User: How can a nanobody grip a site where greasy side chains lie among charged groups and exposed loop backbone? The target is ribosomal-protein-alanine N-acetyltransferase from an Acidiferrobacteraceae bacterium.

Target sequence: MNDQYDLEITRPMAYSDIPQVVEIEQQVTFHPWTQNAFSESIKAGDKCWVIEYDNQVVAYLVQSIYTEESHILNLAVKSTRQGQGLGRGLVKKACADARKGGVMKILLEVCPNNLIARQLYESEGFLVFGRRNSYYRSGGRAEDALVMERVLEPASVMTQ

Starting nanobody: QVQLQESGGGLVQPGGSLRLSCAASGFTVFNKIMGWFRQAPGKEREFVAASIRGIPGGNYADSVKGRFTISTDNAKNTVYLQMNSLNSGDTAVYYCAATKYLIVLNYEPSRFAYWGQGTQVTVSS

Structure prediction before any mutation:
């Protein structure tokens, strides 16, 4: 089935997507977000994207855009669709949205042991900015997190 | 203008409970890391608890593990600290605070841009 149909659509997350998003979140994320957290992100005006394939959610990203910087807060790809460039596409979208919003840098957190995600972020221009040490979380220990940062290119080059 | 206003402090017996409230205006608590700090006389301000996006399972200092619970009510734009099993070591002024952004390297006071005026909690025998 390789004719000219494109069954893959990147679009804003709707509230009706949240059940599928949470199902993926629980399967692929170590500390899954709740349904309420996704609902509140949409309500708060976060940039929330899904990739839809054949009418099913297969990946998603949540980004908060502030005045001076933005933060990618969640990124996940359905396990059966990993390794196919979907995560990279969403990261590129997040960087484009941040640039359009006029911010000059993007931050994210990643588990140090998540080598696949780290390699993706590095290939997209993110560098380790620092390390947040473990702290207590209700229900168990928290793990350390790497904080990664990408500095976005200016929209124009200043001449001297 | 950003404002944080704590309430609910007071005098309580050892083993007792209190619930602190922090009403926020000028920003949405969902868009910040909300935290509680405390400062006992003669000591530095120390981290107590933090909540990100009101998601259950907040972050706690070891000294309050299992006794304190941070929570939020996004509709009221308010953060709470439920304090149970209080002891004399919990006597302090408690401050509500908020970060500028949702990603920080630690919960040191320097990471928090906005602060309330504080509410006194006194645990006396």
């Amino acid at each position: 089935m390789n004719d000219q149909y494109d069954l893959e659509i990147t679009r804003p997350m709707a509230y009706s997507d949240i059940p599928q998003v949470v199902e993926i979140e629980q399967q692929v994320t170590f500390h899954p977000w709740t349904q309420n957290a996704f609902s509140e992100s949409i309500k708060a005006g976060d940039k929330c994207w899904v990739i839809e394939y054949d009418n099913q959610v297969v990946a998603y990203l949540v980004q908060s855009i502030y005045t001076e910087e933005s933060h990618i807060l969640n990124l996940a790809v359905k396990s059966t669709r990993q390794g196919q460039g979907l995560g990279r596409g969403l990261v590129k979208k997040a960087c484009a949205d941040a640039r359009k919003g006029g911010v000059m840098k993007i931050l994210l957190e990643v588990c140090p042991n998540n080598l696949i995600a780290r390699q993706l972020y590095e290939s997209e221009g993110f560098l380790v900015f620092g390390r947040r040490n473990s702290y207590y979380r209700s229900g168990g220990r928290a793990e350390d997190a790497l904080v990664m940062e990408r500095v976005l290119e200016p929209a124009s080059v200043m001449t001297q | 203008q950003v404002q944080l206003q704590e309430s609910g402090g007071g005098l309580v017996q050892p083993g007792g409970s209190l619930r602190l409230s922090c009403a926020a205006s000028g920003f949405t608590v969902f868009n910040k890391i909300m935290g509680w700090f405390r400062q006992a006389p003669g000591k530095e301000r120390e981290f107590v608890a933090a909540s990100i996006r009101g998601i259950p399972g907040g972050n706690y200092a070891d000294s309050v593990k299992g006794r304190f619970t941070i929570s939020t009510d996004n509709a009221k734009n308010t953060v709470y600290l439920q304090m149970n099993s209080l002891n004399s070591g919990d006597t302090a002024v408690y401050y509500c605070a908020a970060t500028k952004y949702l990603i920080v390297l630690n919960y040191e006071p320097s990471r928090f841009a906005y602060w309330g005026q504080g509410t006194q909690v006194t645990v006396s025998s």

Model: It has to cover nonpolar surface while finding partners for the polar groups it buries. All structures and binding effects here come from computation, not measurement. Numbering is sequential along each chain rather than by an antibody scheme, and residues belong to the binder unless marked as the target's.

User: The first trial makes I52T and I55S in CDR2. What happens?

Model: The pair brings a predicted gain and becomes the working design. I55 rested on target W33, whereas S55 meets target H31, and T52 grazes target R137. The backbones of R53 and G54 gain hydrogen bonds to target W33 and T34, though G58 loses one to target S138. Smaller side chains may let the loop settle, but neither mutation can be credited alone.

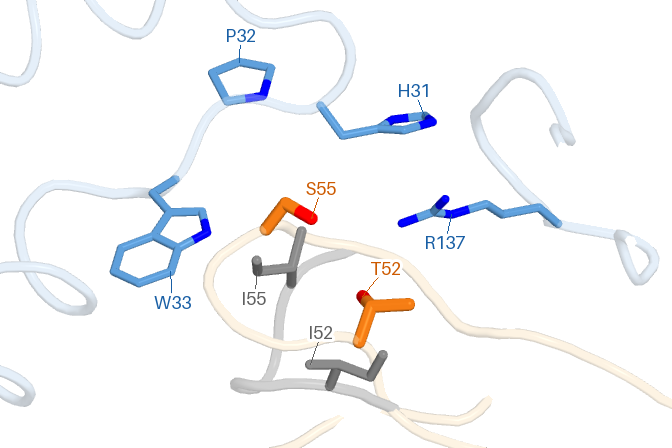
I52T and I55S near target H31, W33 and R137, with the old binder overlaid on the new pose, old side chains gray, new ones orange and target residues blue. Only one of the repeated predictions is pictured each time, with dashes for its possible hydrogen bonds; only those that persist from model to model count as bonds in the text.

User: What about G54A, in the same loop?

Model: Predicted affinity is lower. The pose shifts, A54 lies against target Y135 and Y136 instead of bonding to target T34, and R53 loses its salt bridge to target D46. Even a methyl group seems to disturb this loop.

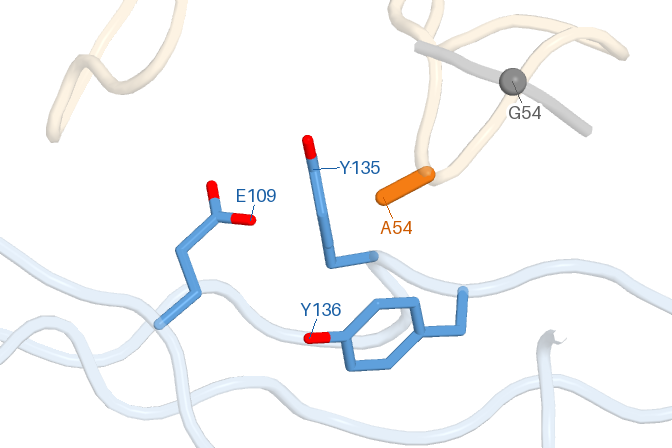
G54A near target Y135 and Y136, with the old binder overlaid on the new pose.

User: And F30W in CDR1?

Model: The prediction is about level, so F30 stays. Either ring rests on A37 and E40 of a target helix, and the larger one apparently adds little.

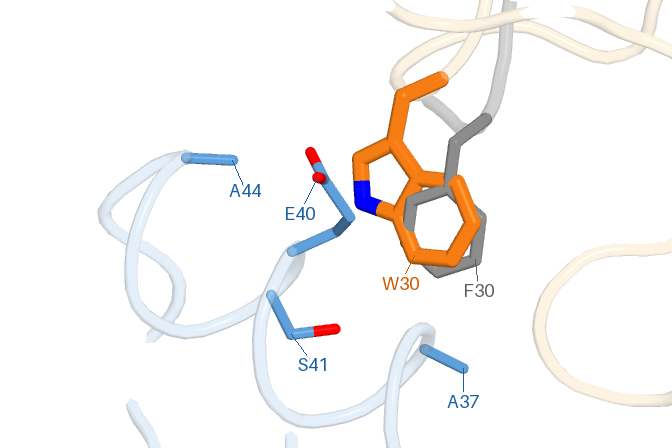
F30W beside target A37 and E40.

User: Suppose G54L is combined with I103L in CDR3?

Model: That comes out behind in the prediction. L54 trades the backbone bond to target T34 for contact with target W33 and L73. L103 loses the backbone bond to target H71 and contact with target L73 and V147. Either mutation could be responsible.

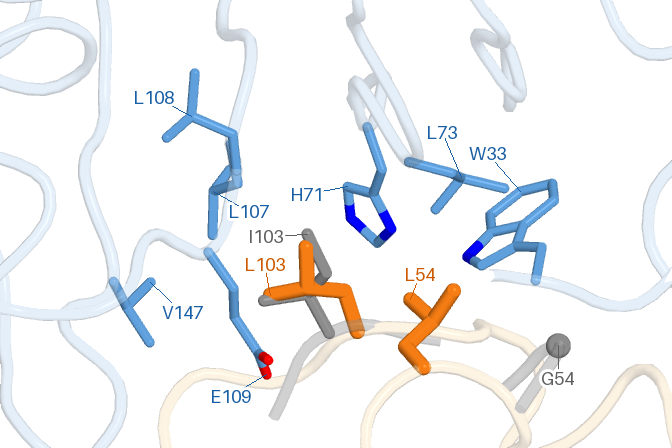
G54L and I103L with target W33, H71, L73 and V147.

User: What does I103N do?

Model: It causes a large predicted loss, and the binder can no longer be placed reliably. I103 nestles against target strand residues including L73, L107 and V147, where a polar amide is probably costly to bury.

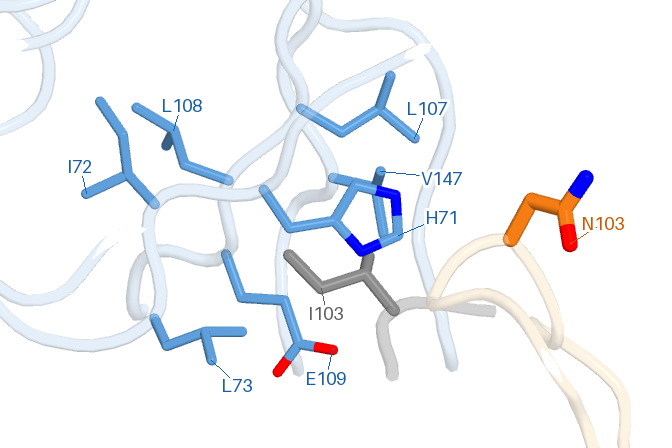
I103N overlaid on the earlier pose, near target H71, L73 and L107.

User: How does S55F fare?

Model: It is inferior by the score. The ring keeps contact with target H31 and reaches target R137, but R53 loses its backbone bond to target W33 and P56 leaves target T34. The bulk appears to displace its neighbours.

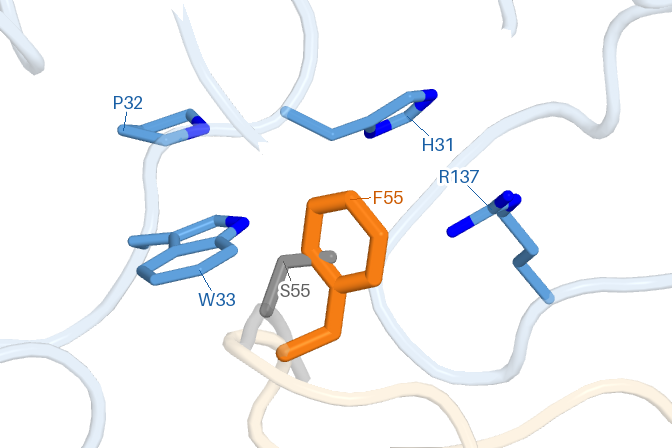
S55F near target H31 and R137.

User: And next door, P56L?

Model: The predicted effect is neutral, and proline is kept. Both side chains lean on target T34, suggesting that proline's rigid ring is not essential.

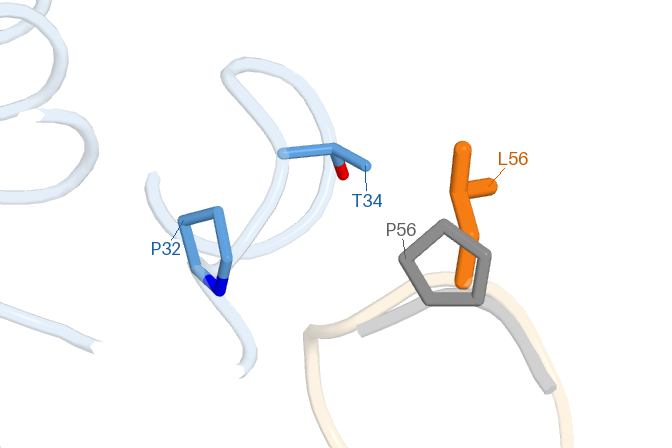
P56L beside target P32 and T34.

User: The next trial pairs S55E with I103M.

Model: The predicted effect is negative. E55 forms a salt bridge with target R137, while M103 keeps the backbone bond to target H71 but loses contact with target L73 and V147. The new charge pair does not ensure a net benefit, though the two effects cannot be separated.

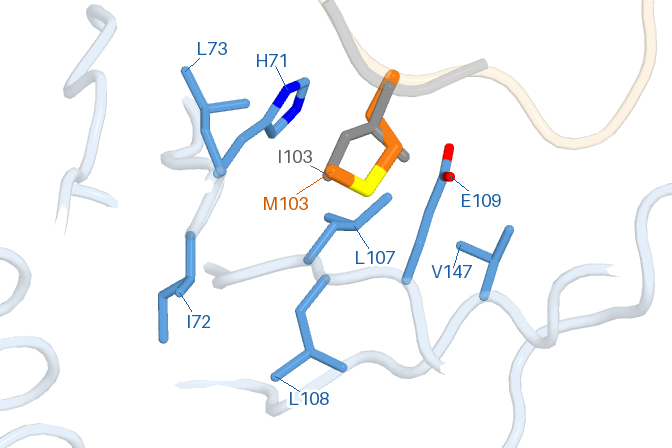
I103M among target H71, L73, L107 and V147.

User: What about Y107E in CDR3?

Model: It gives a predicted loss. Tyrosine lies against target R132 and Y135, whereas glutamate only pairs with the charge of that arginine. A salt bridge competes with water and may be worth less here than a broad ring.

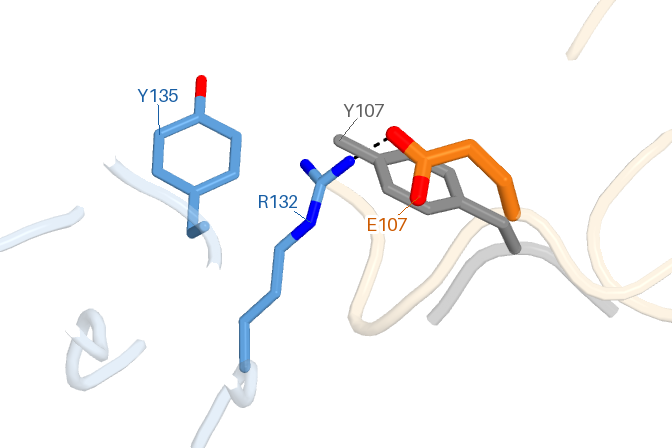
Y107E beside target R132 and Y135.

User: Back in CDR2, how does G54V do?

Model: It falls behind in the prediction. Like alanine, valine ends up against target Y135 and Y136, and the links to target T34 and D46 disappear. Every replacement tried loses the backbone bond to target T34, which suggests it depends on glycine's size or flexibility.

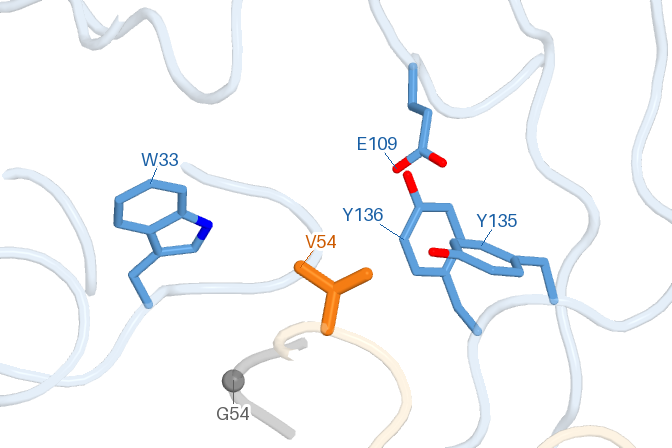
G54V near target W33, Y135 and Y136, with the old binder overlaid on the new pose.

User: And S55G together with Y101F in CDR3?

Model: Predicted affinity is much lower. F101 retains the ring contacts with target Y66, E69 and H71, but G55 has no lasting contact, and the loop's backbone bonds to target W33 and T34 vanish. A slacker CDR2 is a plausible cause, although the missing tyrosine hydroxyl could also matter.

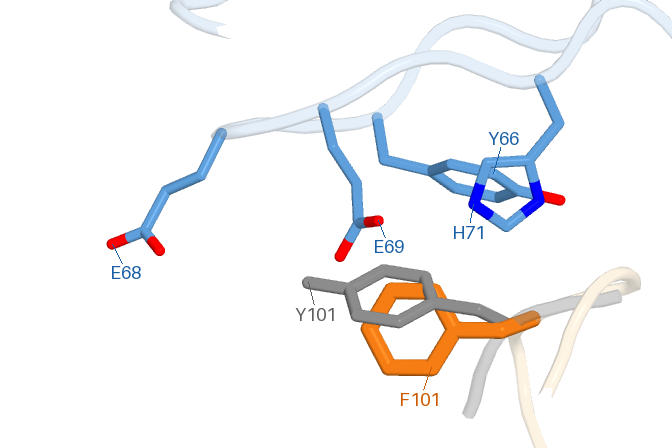
Y101F near target Y66, E68, E69 and H71.

User: What does I33L do in CDR1?

Model: It comes out ahead in the prediction and joins the working design. Neither residue makes lasting contact with the target, so the contacts leave this result unexplained.

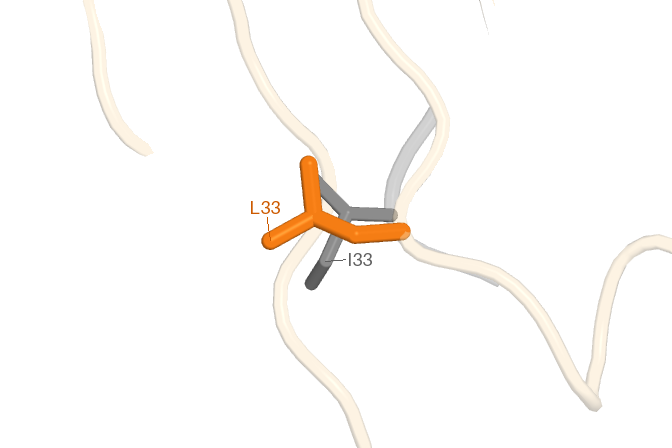
I33L, with no target residue close enough to draw.

User: How about R53V in CDR2?

Model: The predicted loss is large, with no dependable binding pose. Arginine lies along target W33 and L73, hydrogen-bonds to target S41 and pairs with target D46. Valine has neither the reach nor the charge, so this probably removes an anchor.

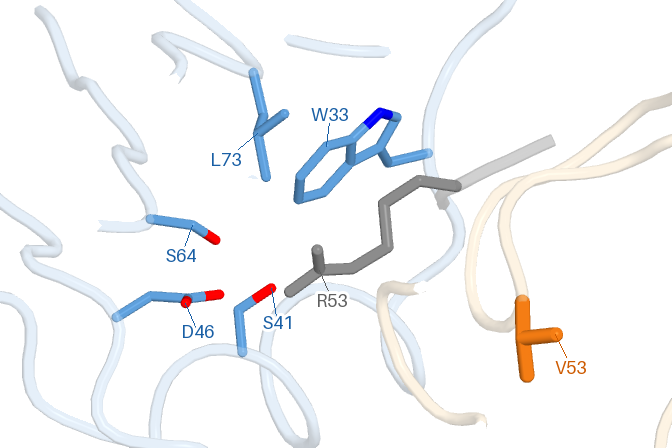
R53V overlaid on the earlier pose, near target W33, S41 and D46.

User: And I103K?

Model: It is far inferior by the score. Lysine keeps the backbone bond to target H71 and forms a salt bridge with target E109, but gives up contact with target L107 and L108. Charge seems a poor substitute for isoleucine's nonpolar fit.

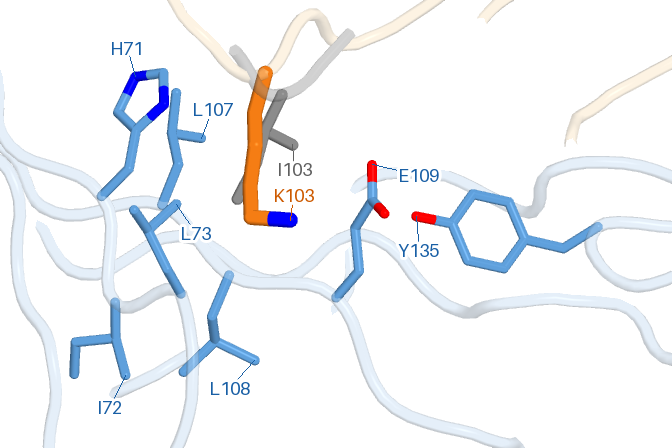
I103K near target H71, L107, L108 and E109.

User: What follows from S110E, further along CDR3?

Model: Predicted affinity is essentially unchanged, and serine remains. Neither side chain engages the target steadily.

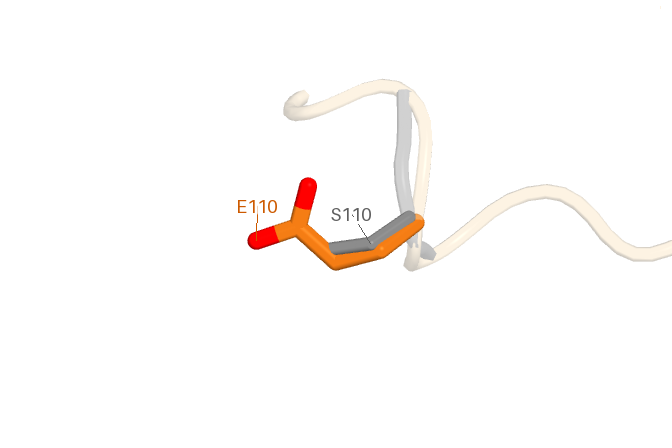
S110E, with no target residue near enough to show.

User: How does N59Y in CDR2 turn out?

Model: Its predicted effect is positive, and it enters the working design. Asparagine only brushed the target loop from Y135 to R137, whereas tyrosine settles against target Y135 and R137. The backbones of P56 and Y107 also gain hydrogen bonds to that loop. The ring plausibly gives it a broader surface to rest on.

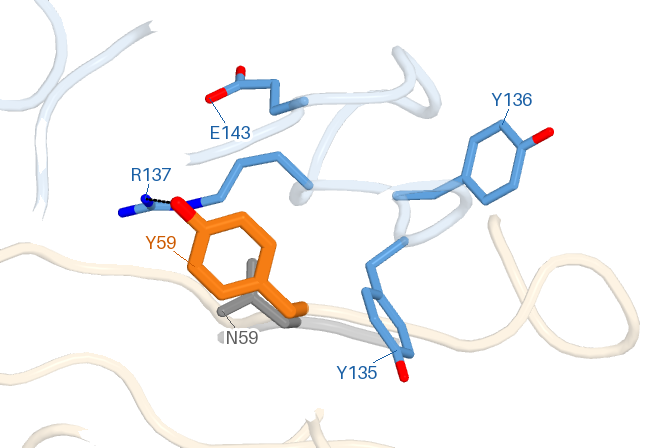
N59Y beside target Y135, Y136 and R137.

User: With that in place, what about S55Y?

Model: It comes out far behind in the prediction. Serine now touches target H31 and W33 and hydrogen-bonds to target R137. Tyrosine loses that bond and the contact with target W33, while G58 loses its hydrogen bonding to target S138, which had returned in the working design. As with phenylalanine, the ring seems too bulky.

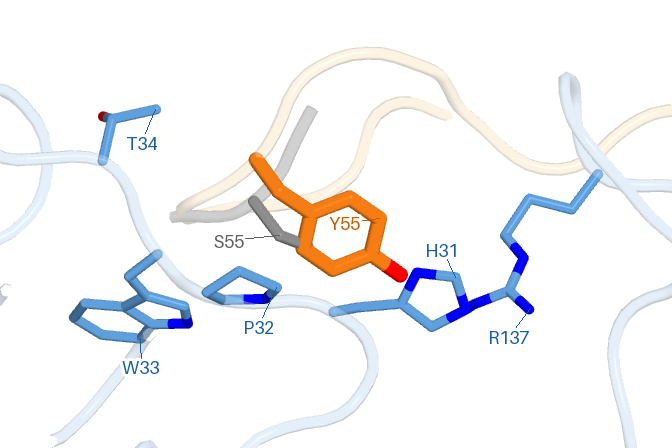
S55Y near target H31, W33 and R137.

User: Which design is best overall?

Model: The one carrying I33L, I52T, I55S and N59Y. Its predicted affinity is far higher than the starting design's, and its interface is modelled with confidence.

Final nanobody: QVQLQESGGGLVQPGGSLRLSCAASGFTVFNKLMGWFRQAPGKEREFVAASTRGSPGGYYADSVKGRFTISTDNAKNTVYLQMNSLNSGDTAVYYCAATKYLIVLNYEPSRFAYWGQGTQVTVSS

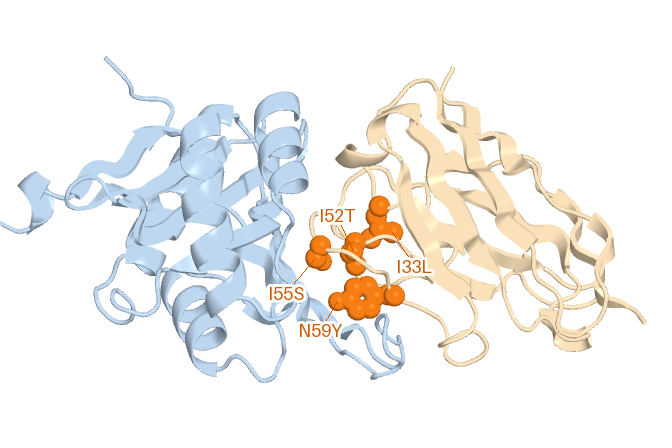
The final complex, with the target pale blue, the binder pale orange and the side chains changed from the start as orange spheres.

User: So what does this target want from a binder?

Model: The predictions favor two apparent anchors: arginine at binder position 53, reaching target S41 and D46, and isoleucine at 103, fitted against the target's strands. In CDR2 they favor glycine at 54 and a small polar serine at 55, which arrived with threonine at 52, so that the backbone can bond to target W33 and T34. Tyrosines at 59 and 107 suit the loop around target Y135, and leucine at 33 is preferred for no evident interface reason. Positions 30, 56 and 110 tolerate the substitutions tried.

They argue against a side chain at 54, aromatic bulk at 55, a short nonpolar residue at 53 and polar or charged groups at 103. At both 103 and 107, they favor keeping close packing over trading it for a salt bridge.